Target, an acetyltransferase from Mycetocola reblochoni: MSIDTVRPVSERDFFLWYPLFSRHAGGTDEAPVSDRIAVQLWQWLTTDAEAIQGRLLLGEDGDVRAVAHVRSVPVTTTATRSLVIDDLFAADPSDTAATIALFDAVTTEARDGGYTTVRWQDDVAELGDAGELVEDLWRELPL

Starting design, a minibinder of 63 residues: NKSEEIEKEFKTLIKDFRKYYKKYKKAVKNDDDDDEDVEELEEELEKLYDYFIKLKREFLKSQ

The site is largely helical, with the target's hydrophobic F14, F15, Y18, V39 and W42 bordered by polar residues such as E11, R12, D35, R36 and Q43. The binder meets it with two helices, the first presenting F10, L13, I14 and F17, and the second Y49, F52, K56, F59 and L60. All structures and binding changes here are computed by a model rather than measured.

## Design 1: S62A

What happens when S62A removes a hydroxyl near the end of the binder's second helix?

Prediction: The mutation is tolerated, with no clear change in binding. Neither serine nor alanine keeps in contact with the target, so there seems little to gain or lose. The starting design remains the running best.

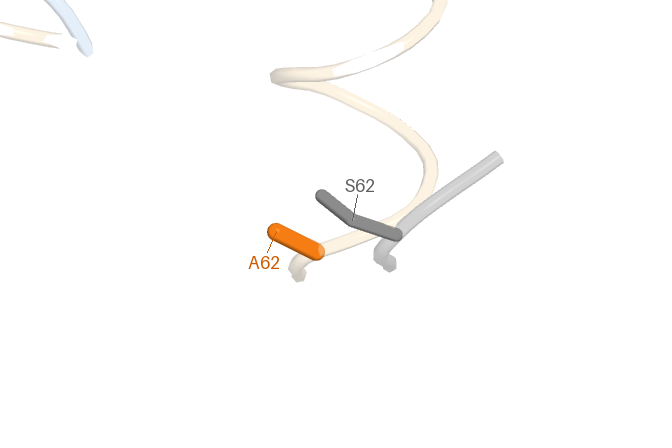
S62A, with the old side chain gray and the new one orange; target residues, blue in other close-ups, are too distant to appear. Dashes in these pictures mark polar contacts in a single prediction; some don't hold up in repeat predictions, and the text doesn't count them.

## Design 2: L13V

How does the shorter side chain of L13V fare in the first helix?

Prediction: It impairs binding and is dropped. Both side chains rest against target F15, so the contacts alone do not explain the loss. Valine's shorter reach or weaker preference for helices may contribute.

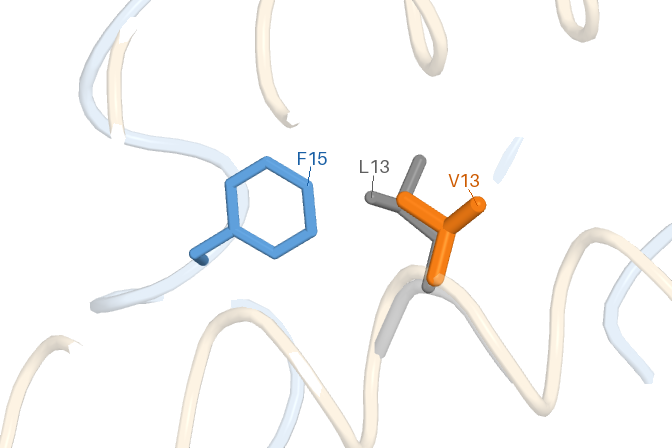
L13V beside target F15.

## Design 3: K2W/Y49N

What comes of K2W/Y49N, which alters the binder's opening loop and second helix?

Prediction: The pair is advantageous and gives a new running best. Binder W2, like the lysine before it, has no stable partner. The smaller N49 keeps the tyrosine's contact with target R12 but leaves target E11. Meanwhile, R12 gains a backbone hydrogen bond with binder E46 and a salt bridge with binder D50. Removing the ring may let the arginine settle among these acidic residues, though neither mutation is tested alone.

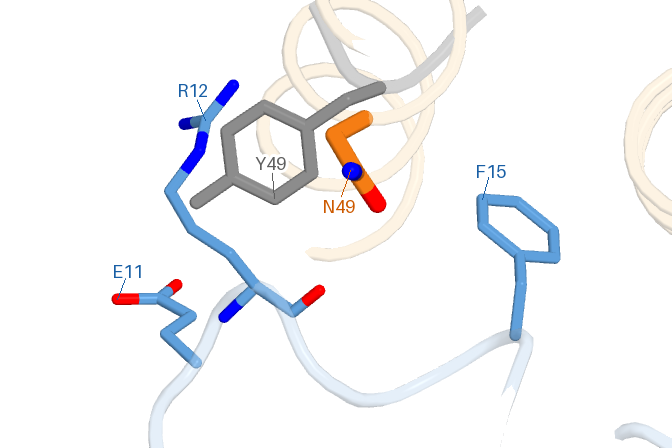
Y49N with target E11, R12 and F15.

## Design 4: E46Y

What if E46Y exchanges an acid in the second helix for an aromatic ring?

Prediction: The exchange is damaging, so E46 stays. Glutamate has a salt bridge and a backbone hydrogen bond with target R12, which the uncharged tyrosine only grazes. Losing that pairing is a likely cause. Elsewhere, binder W2 replaces binder F59 against target R36 and V39.

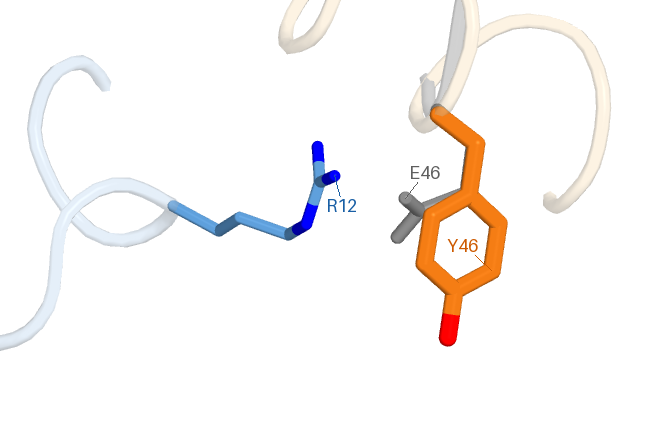
E46Y next to target R12.

## Design 5: F10K

How does binding respond to F10K in the first helix?

Prediction: Binding is severely impaired, and F10 is kept. Phenylalanine covers target V39, whereas lysine lies against target D35 without forming a salt bridge. Binder K25 also loses its salt bridge to target D61. A flexible, charged side chain is probably a poor cover for the nonpolar valine.

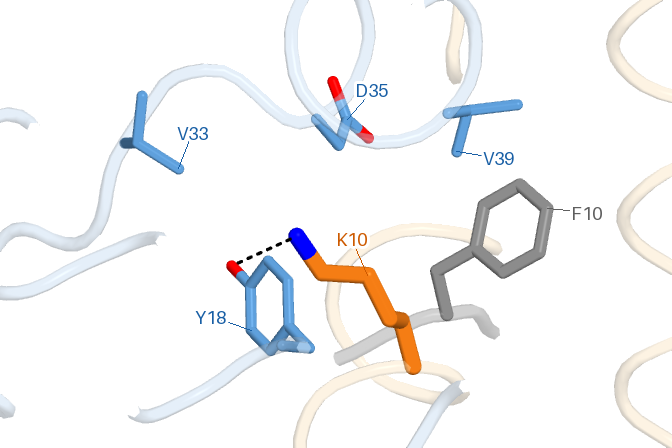
F10K among target Y18, V33, D35 and V39.

## Design 6: I14F/Y21H

What do two mutations along the first helix, I14F/Y21H, do together?

Prediction: They impair binding, and neither is retained. The new phenylalanine keeps isoleucine's contacts with target F15 and Y18 and adds target F14, D35 and V39. Histidine meets target P19, giving up tyrosine's contact with target L16 and hydrogen bond to target D63. The binder shifts, and its K25 loses salt bridges to target D61 and D63. The bulkier residue at 14 may displace the helix, but either mutation could be responsible.

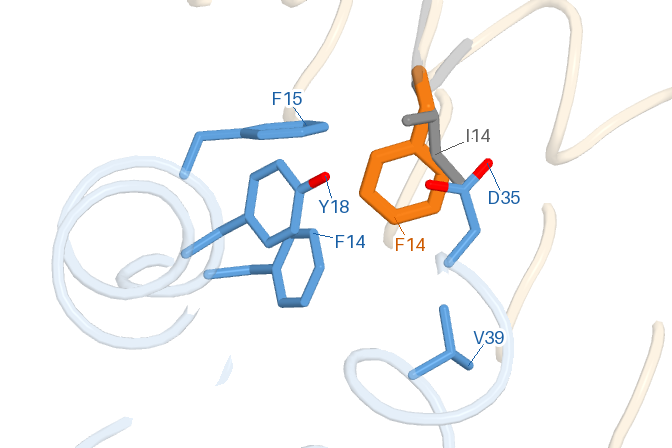
I14F with target F14, F15, Y18, D35 and V39, the old binder overlaid on the new pose.

## Design 7: Y21K/I53V

And Y21K/I53V, with a mutation in each helix?

Prediction: This pair is highly damaging and is discarded. In the running best, binder Y21 touches target L16 and hydrogen-bonds to target D63, while binder I53 leans on target E11. The mutant cannot be placed reliably on the target, so there are no new contacts to explain the loss.

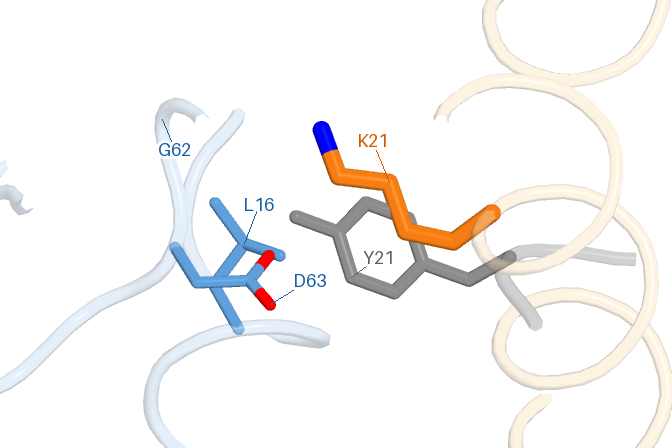
Y21K with target L16, G62 and D63.

## Design 8: K56F

What follows when K56F trades a charge in the second helix for a ring?

Prediction: Binding improves, making this the running best. Lysine touches target V39, with a salt bridge to target E11 and a hydrogen bond to target Q43. Phenylalanine gives up those polar bonds but nestles against all of these residues and target W42. Burying a ring beside valine and tryptophan plausibly outweighs bonds that compete with water.

Elsewhere, binder W2 reaches target R36 and V39, and binder I14 meets target F14. Binder L13 leaves target F15, and binder Y21 releases target L16 and D63.

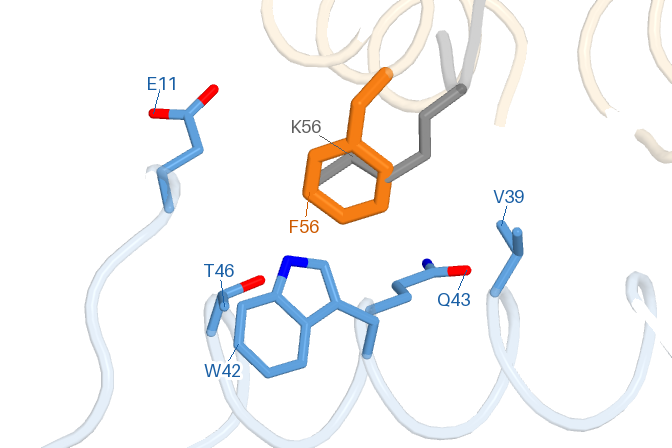
K56F among target E11, V39, W42, Q43 and T46.

## Design 9: F56E

How does an acid fare at the same position, with F56E?

Prediction: It is damaging, and F56 stays. Of the ring's partners, glutamate keeps only target Q43, probably because a carboxylate suits neither the hydrophobic patch nor the nearby target E11. Binder L13 and Y21 recover their earlier contacts without making up the difference.

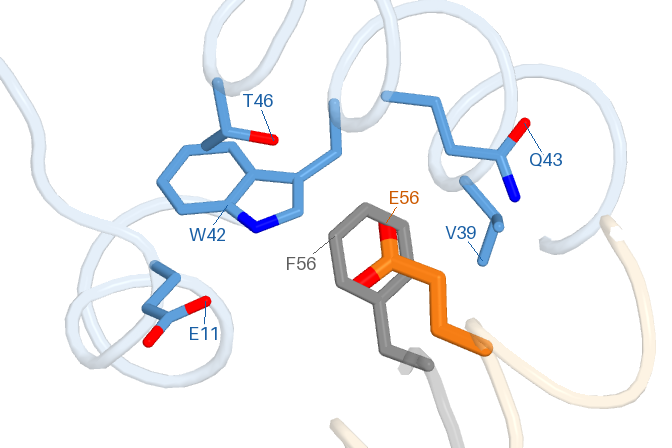
F56E with target E11, V39, W42, Q43 and T46.

## Design 10: F17W

What is the effect of enlarging a first-helix aromatic with F17W?

Prediction: The mutation is advantageous and joins the running best. Phenylalanine touches only target F15, while tryptophan spans target F15, Y18 and P19. Its broader face appears well matched to these aromatic and proline rings. Binder R18 also gains contact with target Y18, and binder F59 with target Q43.

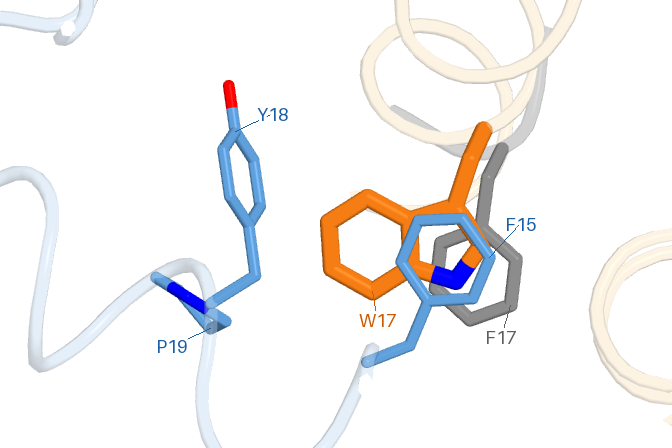
F17W beside target F15, Y18 and P19.

## Design 11: F56L

What about F56L, which puts a smaller hydrophobic residue in the second helix?

Prediction: It greatly impairs binding and is not kept. Phenylalanine sits against target V39, W42 and Q43, whereas leucine merely brushes V39 and W42. Binder I14 also loses target F14 and D35. This suggests that the ring's size and shape matter beyond hydrophobicity, although the contacts do not explain why leucine fares worse than glutamate.

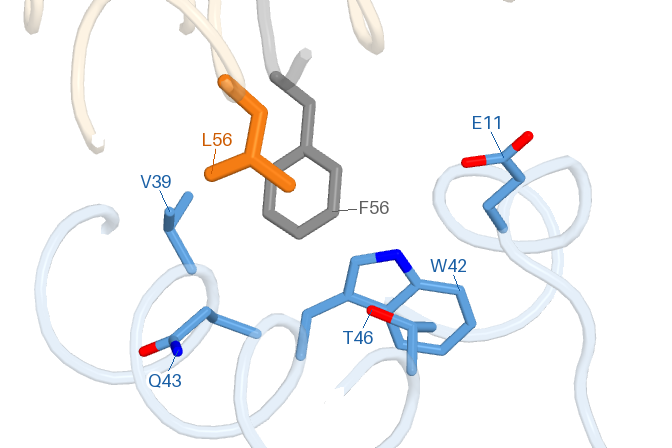
F56L with target E11, V39, W42, Q43 and T46.

## Design 12: D50N

What does neutralizing a second-helix acid with D50N do?

Prediction: It is tolerated, leaving the running best unchanged. By now binder D50 has no persistent salt bridge with target R12, and asparagine finds no partner either, so the charge seems dispensable.

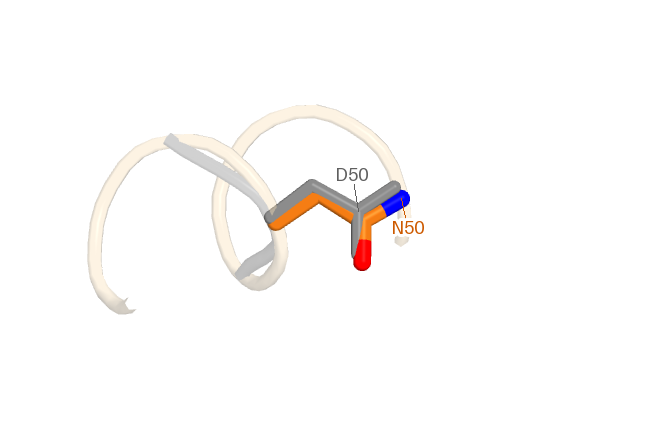
D50N, with no target residue near enough to show.

## Design 13: I53V

How does I53V in the second helix behave on its own?

Prediction: Binding is about the same, and I53 stays. Valine preserves isoleucine's contacts with target E11 and R12, and binder N49 gains a hydrogen bond to that arginine's backbone. This points toward Y21K as the trouble in design 7, though the binder has since changed.

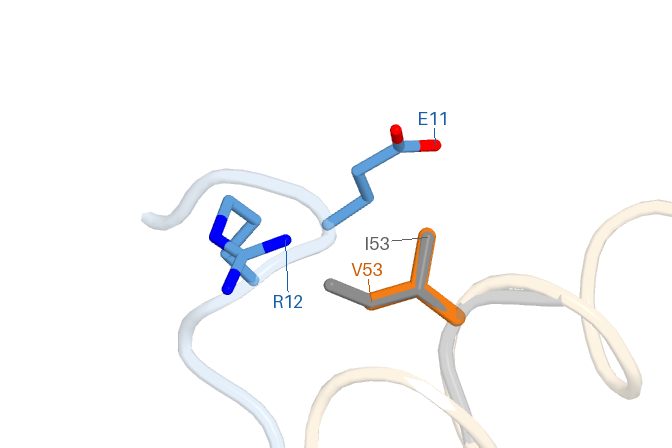
I53V next to target E11 and R12.

## Design 14: F10G/F52V/I53L/F56Q

What happens when F10G/F52V/I53L/F56Q alters both helices at once?

Prediction: The combination is severely damaging and is dropped. It removes the binder rings that cover target V39 (position 10), target F14, F15 and W42 (position 52), and target V39, W42 and Q43 (position 56). It also reshapes the residue beside target E11 and R12. No dependable binding arrangement emerges. Lost aromatic surface is a likely cause, but the mutations' shares cannot be separated.

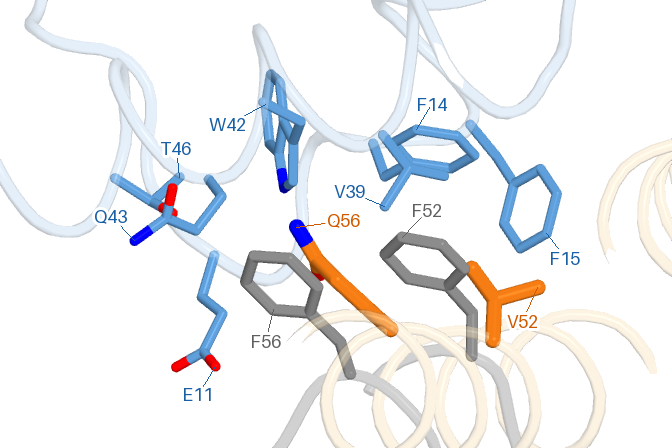
F56Q and F52V with target E11, F14, F15, V39, W42, Q43 and T46.

## Design 15: K11S/L13V/D34T/F59Y

What results from K11S/L13V/D34T/F59Y, spread over both helices and the loop between them?

Prediction: The set improves binding and is carried into the running best. Binder S11 hydrogen-bonds to target D35, which lysine only skimmed. Binder Y59 keeps phenylalanine's contact with target V39 but not target Q43, and position 34 stays off the interface. Binder W2 adds target D35, while binder E7 loses a salt bridge to target R36.

Binder V13 lightly touches target F15. L13V may cost less than in design 2 because the leucine has already lost its contact. The serine's hydrogen bond could explain the gain, but no design isolates it.

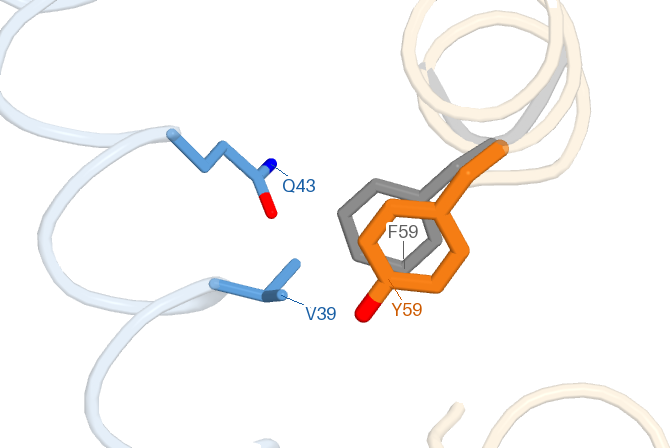
F59Y beside target V39 and Q43.

## Design 16: W2L/I14W

How does W2L/I14W fare, taking a tryptophan from the opening loop and adding one to the first helix?

Prediction: Binding is strongly impaired, so both mutations are rejected. Binder L2 holds none of tryptophan's contacts with target D35, R36 and V39. Binder W14 keeps target F15 and Y18 but trades target F14 and D35 for P19. The binder moves, breaking its S11 hydrogen bond to target D35 and taking its W17 off target P19. As in design 6, a large ring at 14 may crowd the interface, though both designs include another mutation.

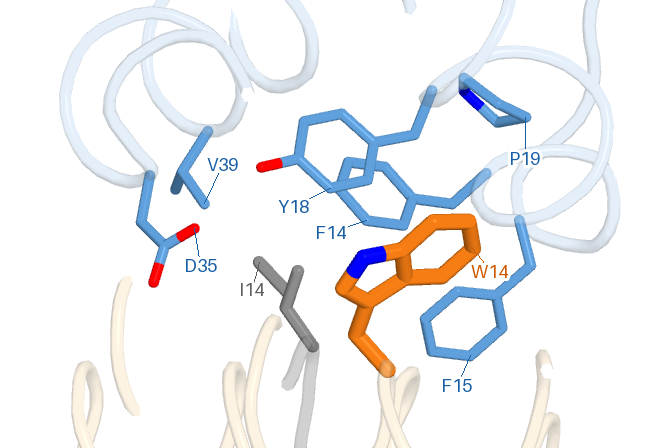
I14W among target F14, F15, Y18, P19, D35 and V39.

## Design 17: K54A

What does trimming a second-helix lysine with K54A change?

Prediction: The mutation is tolerated, with no clear effect, and is not adopted. Neither side chain has a lasting contact with the target, which probably explains the indifference.

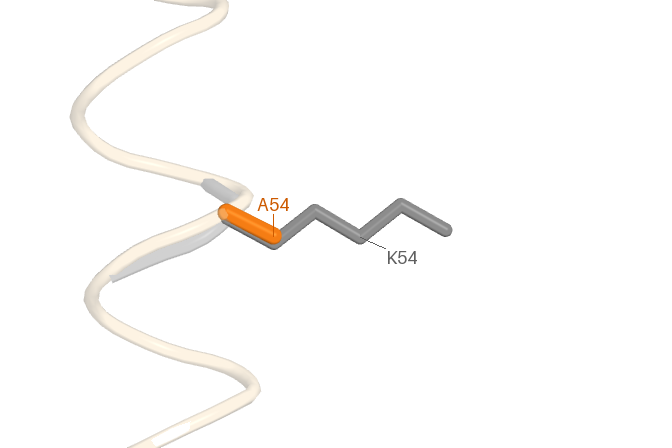
K54A, with no target residue close enough to draw.

## The overall best

Design 15 is the best overall and is predicted to bind far better than the start. It carries K2W/K11S/L13V/F17W/D34T/Y49N/K56F/F59Y.

Final sequence: NWSEEIEKEFSTVIKDWRKYYKKYKKAVKNDDDTDEDVEELEEELEKLNDYFIKLFREYLKSQ

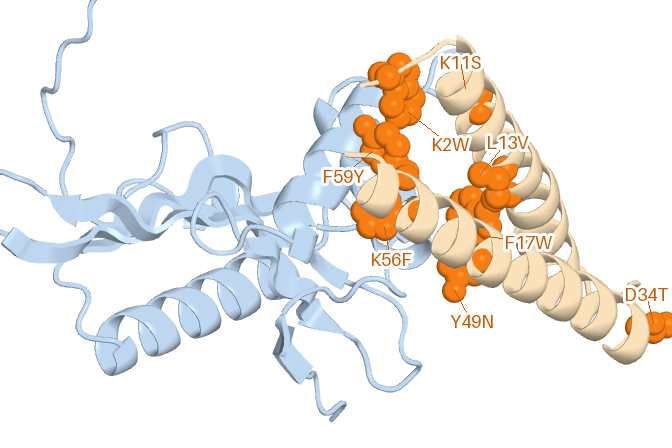
The final complex, with the target pale blue, the binder pale orange and side chains that differ from the start as orange spheres.

## What does this target want from a binder?

The predictions favor aromatic cover for the target's hydrophobic patch. The clearest evidence is for phenylalanine at binder position 56, against target V39, W42 and Q43, tryptophan at 17, across target F15, Y18 and P19, and phenylalanine at 10, on target V39. Binder I14 and F52, both against target F14 and F15, and binder W2, on target D35, R36 and V39, also appear useful, though they are tested only in combinations.

Around this core, the favored design pairs polar groups: binder S11 with target D35, binder R57 with target E11, and binder R18 with the backbone of target D29. Binder positions 50, 53, 54 and 62 accept the modest changes tried.

The predictions argue against lysine at 10, a charged residue or leucine at 56, and tyrosine at 46 where glutamate pairs with target R12. More tentatively, they disfavor large rings at 14, where the compact isoleucine seems to fit without moving the binder.